# Nanobody variants against Arabidopsis PURU1

The target is mitochondrial formyltetrahydrofolate deformylase 1 (PURU1) from Arabidopsis thaliana.

Target sequence: GESLDSSVSPVLIPGVHVFHCQDAVGIVAKLSDCIAAKGGNILGYDVFVPENNNVFYSRSEFIFDPVKWPRSQVDEDFQTIAQRYGALNSVVRVPSIDPKYKIALLLSKQDHCLVEMLHKWQDGKLPVDITCVISNHERASNTHVMRFLERHGIPYHYVSTTKENKREDDILELVKDTDFLVLARYMQILSGNFLKGYGKDVINIHHGLLPSFKGGYPAKQAFDAGVKLIGATSHFVTEELDSGPIIEQMVESVSHRDNLRSFVQKSEDLEKKCLTRAIKSYCELRVLPYGTNKTVVF

Starting nanobody, numbered sequentially rather than by an antibody scheme: EVQLVESGGGLVQPGGSLRLSCAASGFTFSDHAMAWYRQAPGKGRELVAGITEKGWTIYAESVKGRFTISRDNAKNTLYLQMNSLRPEDTAVYYCAASGRIYGPFDRFEYWGQGTLVTVSS

The predicted pose of the binder on its target:
């Protein structure tokens, strides 16, 4: 019969594959041959083999024709390679086909991280679906952020908490259909029971360079101490406070010429950028855990 | 509290069969990868079979064709059907569940107490 091909080139779409297994000869060749055999083209390939661990990590970015290589066949072909190497850890994302990650944002009083994330999300620069915003602080409906949330149909849930009643069962119910949580300056400590009950990743922003600045060094304390560097750290939340695997860190120099207002402004700018970058890296499958408490960030 | 409780171990003759079960509680079972590991006396713990949340399975070469891993998400239960058992399959078998997933990869943080399988004539 007549060809259904047109004079228009096929639409190629991006895919990402991440892989972890015991190191062996020929893994890269096998993975790259899989993509090439299906007419895919690799645009980027990152590999990490930790010293003395005999393990292999990779992330490939490629474009492909989804008519020639259907989404389900992509999964099957990479799964065949995973079975060859005895690997449970083979993950593919195809952003134009796969659903965006669903997240909930938790915060307390300060909203600079929330506002930055909403702005990036609106601009299409943060590839998530925001299911809701949860805070232990009530906000007036006429503020810019509350009007933004209403305009975009994003629920805001006020959950009044105390140290004695963290209301974690209420929060668990609100976030049960999310892929991960983002703590955008949520100042109440989540319990081990919450973390186990949720069972998925929780990503936090800390206002210092962990681990060296564990605990509280708010901008005023840093200013009074005369530090020459300030920073922010985004990390996975564990039961141990401020100790989870680090995703992103950002720093900025300060000097005697910075007053307290400048310290606060610089700190807030670092926090919002650091958290946003960490979430984007997570969603693009760039953040791969290794060792006891480390990450590869491709 | 996350709990994994294995059952179904015992003494069996070579060529025989056993079915192991692992009852899970304290987490959303369907969101987690699960695995069976085993540890023979004087040896390290080794992967026997794994199953992802999507149902994809992986087997150690030594058990392929003889063992079948499966999961029942409605009952929060992981299974291992072991056929054509050999003396070298003698080990304590452990159920494992992925813990908190840091990024895209599974990390098995939760473990049961194990169930002994002895294969001897």
């Amino acid at each position: 019969g007549e060809s259904l091909d047109s004079s228009v080139s096929p639409v190629l779409i991006p895919g990402v594959h991440v892989f972890h297994c015991q190191d062996a000869v020929g893994i890269v060749a096998k993975l790259s041959d899989c993509i090439a055999a299906k007419g895919g083209n690799i645009l980027g390939y990152d590999v990490f083999v930790p010293e003395n661990n005999n393990v292999f990590y990779s992330r490939s970015e490629f474009i492909f024709d989804p008519v020639k290589w259907p989404r389900s066949q992509v999964d099957e072909d990479f799964q065949t390679i995973a079975q060859r190497y005895g690997a449970l850890n083979s993950v593919v994302r195809v952003p134009s086909i796969d659903p965006k990650y669903k997240i909930a944002l938790l915060l307390s009083k300060q909203d600079h991280c929330l506002v930055e994330m909403l702005h990036k999300w609106q601009d299409g620069k943060l590839p998530v679906d925001i299911t809701c915003v949860i805070s232990n602080h009530e906000r007036a409906s006429n503020t810019h952020v509350m009007r933004f949330l209403e305009r975009h149909g994003i629920p805001y849930h006020y959950v009044s908490t105390t140290k004695e009643n963290k209301r974690e069962d209420d929060i668990l119910e609100l976030v049960k259909d999310t892929d991960f949580l983002v703590l955008a300056r949520y100042m109440q400590i989540l319990s081990g029971n919450f973390l186990k009950g949720y069972g998925k990743d929780v990503i936090n922003i800390h206002h210092g360079l962990l681990p060296s600045f564990k605990g509280g060094y708010p901008a005023k304390q840093a200013f009074d101490a005369g530090v020459k560097l300030i920073g922010a750290t985004s990390h996975f939340v564990t039961e141990e406070l401020d100790s989870g695997p680090i995703i992103e860190q950002m720093v900025e120099s300060v000097s005697h010429r910075d007053n307290l207002r400048s310290f606060v402004q610089k700190s807030e700018d670092l926090e919002k950028k650091c958290l946003t970058r960490a979430i984007k890296s997570y969603c693009e499958l760039r953040v791969l855990p290794y060792g006891t408490n480390k990450t590869v960030v491709f | 509290e996350v709990q994994l409780v294995e059952s179904g171990g015992g003494l069996v003759q070579p060529g025989g069969s056993l079915r192991l079960s692992c009852a899970a509680s304290g987490f959303t079972f369907s969101d987690h990868a699960m695995a069976w590991y085993r540890q023979a006396p004087g040896k390290g713990r080794e992967l026997v079979a794994g199953i992802t949340e999507k149902g994809w399975t992986i087997y150690a070469e030594s058990v392929k064709g003889r063992f079948t891993i499966s999961r029942d998400n409605a009952k929060n239960t992981l299974y291992l059907q072991m056929n054509s058992l050999r003396p070298e399959d003698t080990a304590v078998y452990y159920c494992a569940a992925s813990g908190r997933i840091y990024g895209p990869f599974d990390r098995f943080e939760y473990w049961g107490q194990g169930t002994l399988v002895t294969v001897s004539s």

All structures and binding effects here are computed, and none has been measured.

## CDR2 at position 58

The first candidate, I58M in the nanobody's CDR2, is expected to be a weaker binder than the start. I58 rests against target Q83, G86, A87 and L88, where a helix gives way to a loop. With the longer, more flexible methionine, no reliable binding pose emerges.

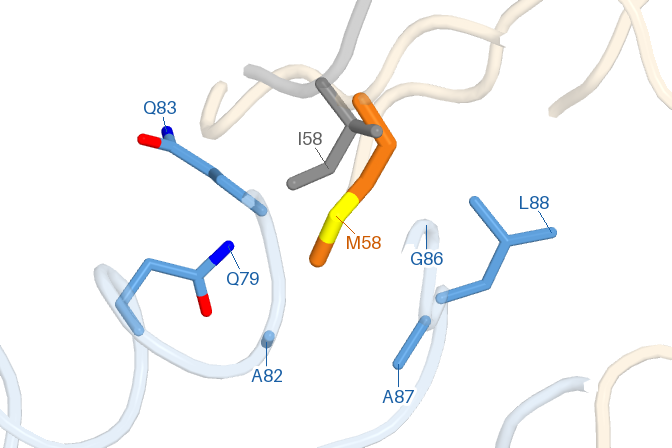
I58M beside target Q83, G86, A87 and L88, with the old side chain gray, the new one orange and target residues blue. Throughout, dashed lines are the polar contacts of just the one model drawn; the discussion ignores those that don't recur across predictions.

Weaker binding is also predicted for I58W. The model cannot place this nanobody with confidence, perhaps because the indole is too bulky for the space isoleucine occupies. The start remains the baseline.

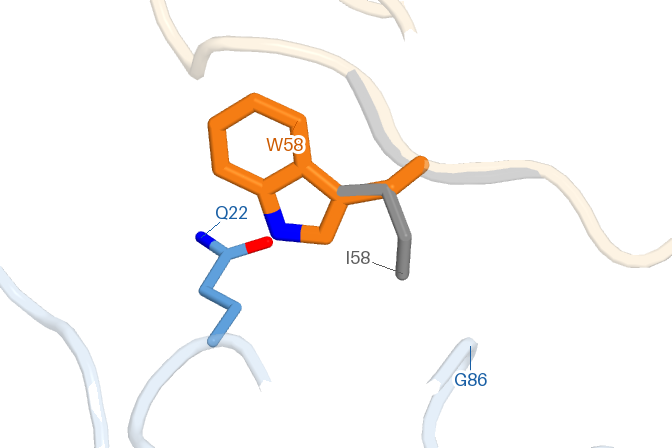
I58W with target Q22 and G86, the old binder laid onto the new pose.

I58S is expected to be a stronger binder and becomes the baseline. Serine gives up isoleucine's contact with target Q83, stays against G86, A87 and L88, and adds a hydrogen bond to the A87 backbone. A small polar group seems to suit this loop. Elsewhere, the contact with target P289 passes from binder Y102 to F105.

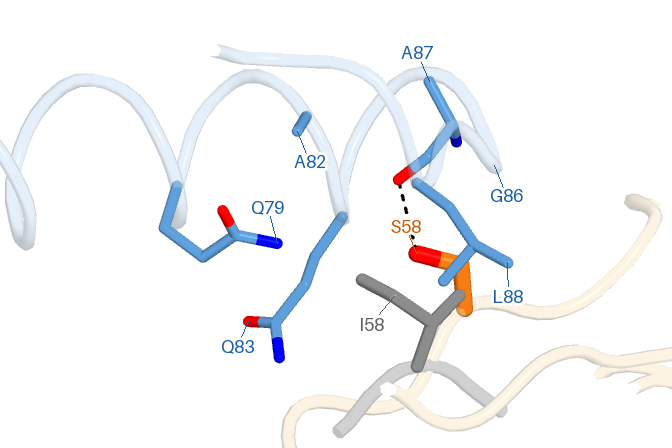
I58S with target Q83, G86, A87 and L88.

## The CDR3 aromatics and CDR2

Y102F, in CDR3, makes for a much weaker predicted binder. Y102 lies against target F236, T238 and P245, while its backbone hydrogen-bonds to D201. Removing only the hydroxyl leaves the pose uncertain. That group has no identified hydrogen-bond partner, so the contacts do not explain so large a loss.

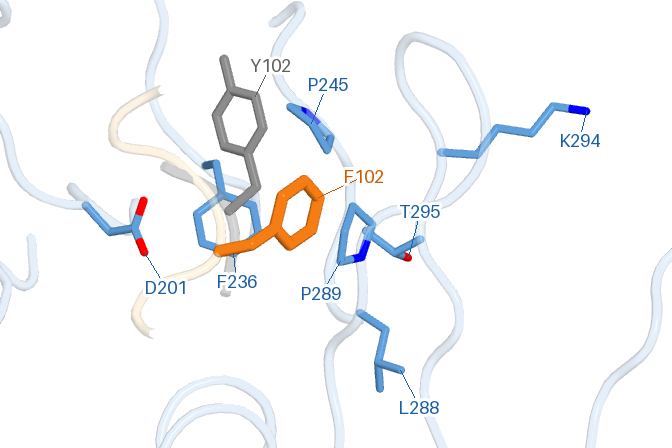
Y102F among target residues including D201, F236 and P245.

The G50A candidate is expected to bind far more weakly than the baseline. G50, at the start of CDR2, only grazes target L88, and the alanine variant has no dependable pose. There may be no room for a methyl group, or the backbone may need glycine's flexibility.

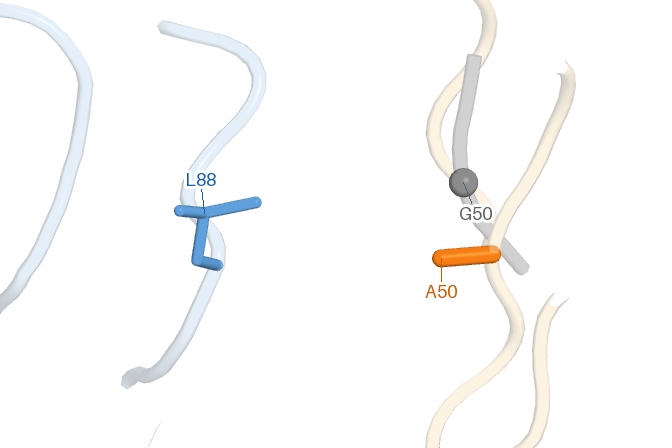
G50A next to target L88.

With F105W in CDR3, predicted binding weakens sharply. F105 sits among target V18, F19, H20, N89, V91, L288 and P289, a largely hydrophobic patch formed by strands. Tryptophan yields no trustworthy complex, which suggests that the larger ring fits this site poorly.

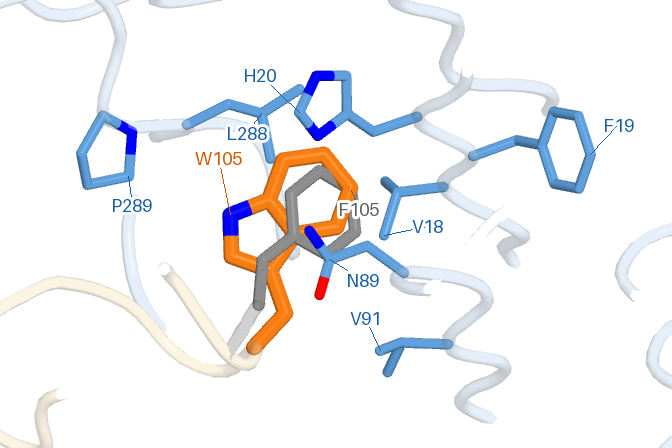
F105W with target V18, F19, H20, N89, V91, L288 and P289.

Back in CDR2, S58R is expected to be a much weaker binder. Serine nestles against target G86 to L88 and bonds to the A87 backbone, whereas arginine leaves the binding mode unresolved. Its long, charged side chain probably cannot make the same close approach.

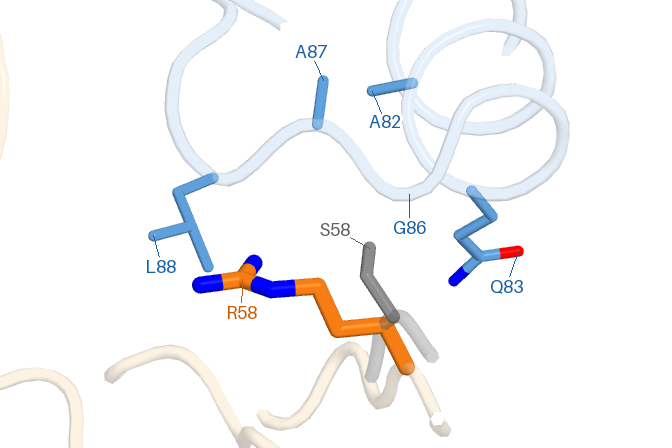
S58R near target A82, Q83, G86, A87 and L88.

S58Q likewise brings a large drop in predicted binding, so S58 stays. Glutamine is neutral and could in principle replace serine's hydrogen bond to target A87, yet no convincing pose results. Polarity alone appears insufficient when the side chain is longer.

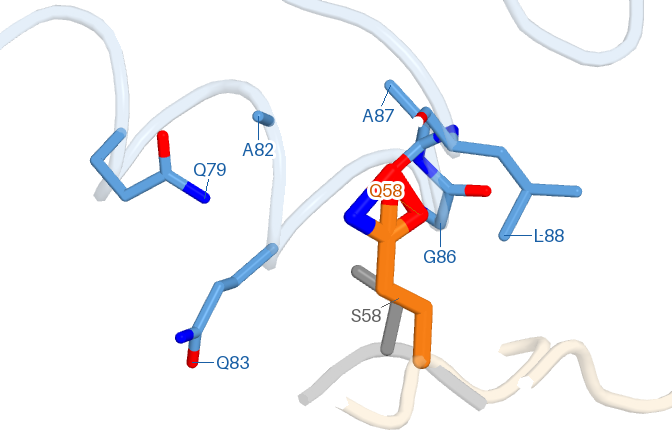
S58Q near target Q79, Q83, G86, A87 and L88.

## Along CDR3

I101R is expected to be a much stronger binder and joins S58 in the baseline. Where isoleucine only brushes target D201, R101 hydrogen-bonds to it through its own backbone. Binder R100 gains packing against target G199 and K200, and binder K54 forms a salt bridge with target D75, while binder R107 loses its bond to the target T292 backbone. Since the new arginine makes no salt bridge itself, the benefit may come from how the loop settles.

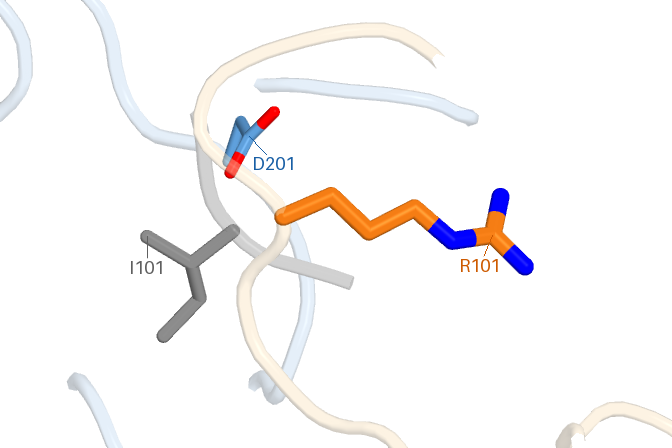
I101R beside target D201.

For F105H, the prediction is a far weaker binder. Phenylalanine's broad contact around target V18, V91 and L288 gives way to an unreliable pose. Histidine is smaller and more polar, so this result and the tryptophan one suggest that the site selects for both shape and hydrophobicity.

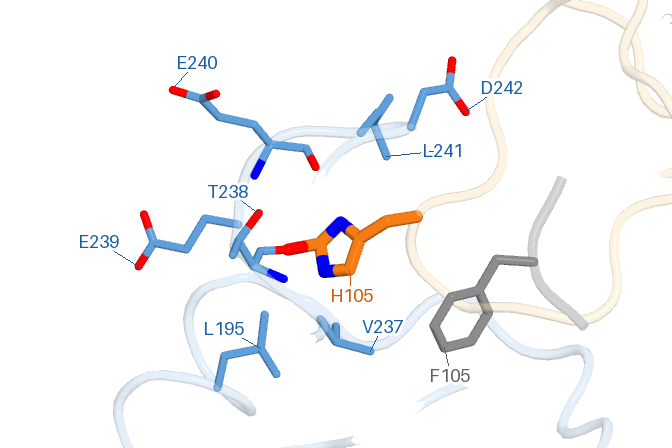
F105H with target L195 and V237 to D242, the old binder laid onto the new pose.

The D106Y mutation is expected to give a stronger binder and is carried forward. In the baseline, D106 makes only marginal contact with target N89. Y106 forms a backbone hydrogen bond to it, as D106 does in the starting design. Binder F105 also picks up target Y57, although the salt bridge from binder K54 to target D75 disappears. Replacing a charge beside F105 may help seat that ring, as the tyrosine ring has no evident contact of its own.

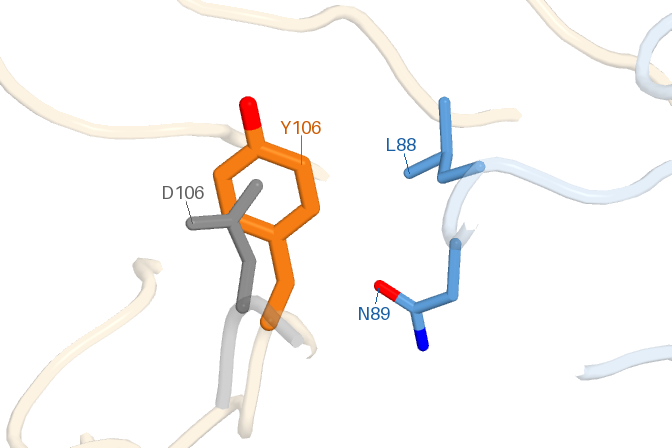
D106Y with target L88 and N89.

## CDR2 and the target loop around L88

I51M is expected to bind about as well as the baseline, which keeps I51. Both side chains only skim target L88, so this position probably contributes little directly. Binder S58 loses a hydrogen bond that it makes to the target G86 backbone in the current baseline, at no clear cost.

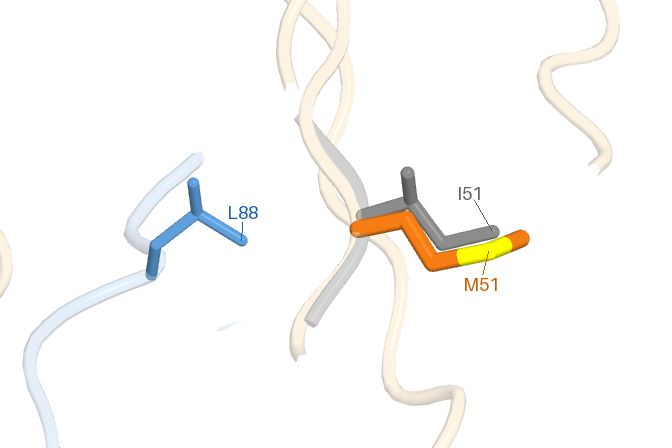
I51M next to target L88.

A much weaker binder is predicted with S58K. Serine bonds to the backbone of target G86 and A87 and lies against A87 and L88, but lysine scarcely reaches Q79, and the pose shifts. Binder W56 loses its contact with target Q79, and binder T57 and K64 lose hydrogen bonds to target Q83. Binder D31 gains a salt bridge with target K200 but also nears the like-charged D177. The long side chain seems to dislodge CDR2 from the helix.

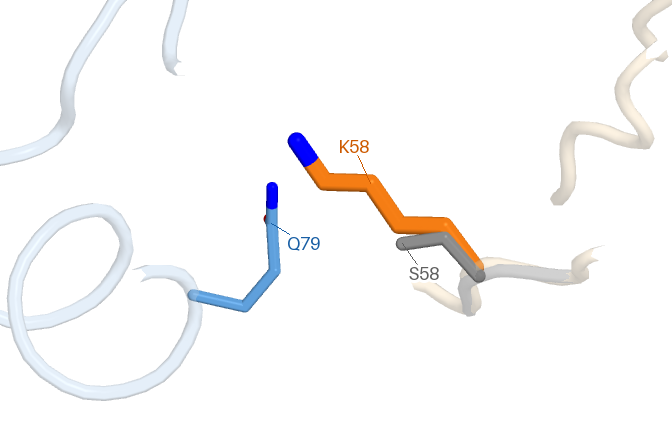
S58K with target Q79, the old binder laid onto the new pose.

## CDR3 and the target surface around F236

Y102E is expected to be a far weaker binder and is not kept. Glutamate retains the backbone bond to target D201 and the contact with P245, but loses tyrosine's packing against F236 and T238. Binder R100 loses its salt bridge with target E239, and binder R101 trades its bond to target D201 for bonds to Y282 and the D179 backbone. A carboxylate is probably a poor substitute for the phenol ring on this surface.

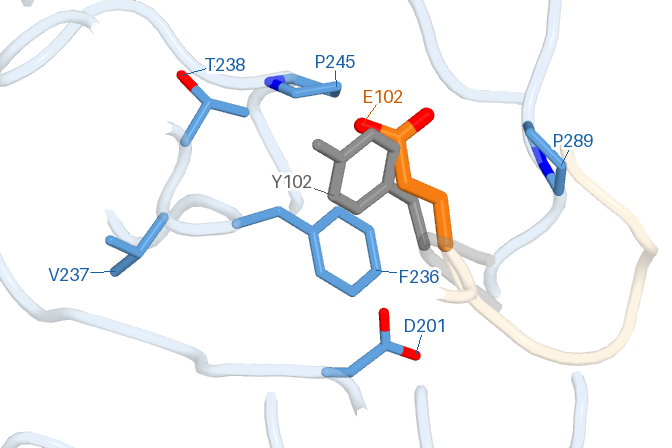
Y102E with target D201, F236, T238 and P245.

## What PURU1 wants from a binder

The best design combines I58S, I101R and D106Y. It has a confidently modelled interface and is expected to be a much stronger binder than the start.

Final sequence: EVQLVESGGGLVQPGGSLRLSCAASGFTFSDHAMAWYRQAPGKGRELVAGITEKGWTSYAESVKGRFTISRDNAKNTLYLQMNSLRPEDTAVYYCAASGRRYGPFYRFEYWGQGTLVTVSS

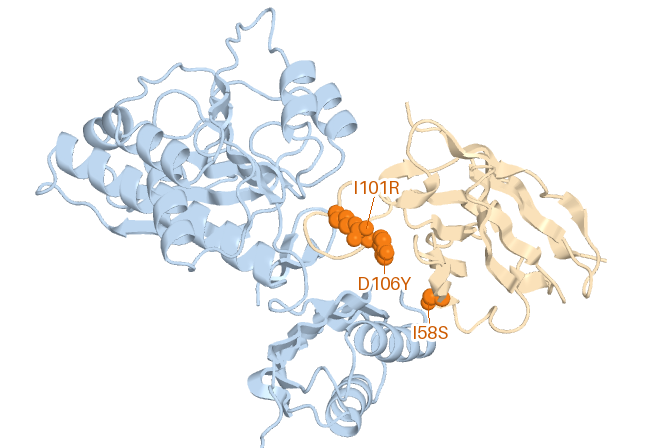
The whole final complex, with the target pale blue, the binder pale orange and binder S58, R101 and Y106 side chains as orange spheres.

The predictions favor an interface carried mainly by CDR3. Binder P104 and F105 cover the target's hydrophobic strands around V18, V91 and L288, and binder Y102 lies against target F236, T238 and P245. The backbone of binder residues 101 to 103 holds target D201, and that of 106 holds target N89. Arginine is preferred over isoleucine at 101, and tyrosine over aspartate at 106, possibly because they help position the loop.

In CDR2, the predictions favor glycine at 50 and a small hydrogen-bonding serine at 58, close to the target backbone at G86 and A87, while 51 accepts isoleucine or methionine. They disfavor long or bulky side chains at 58, alanine at 50, phenylalanine or glutamate at 102, and tryptophan or histidine at 105.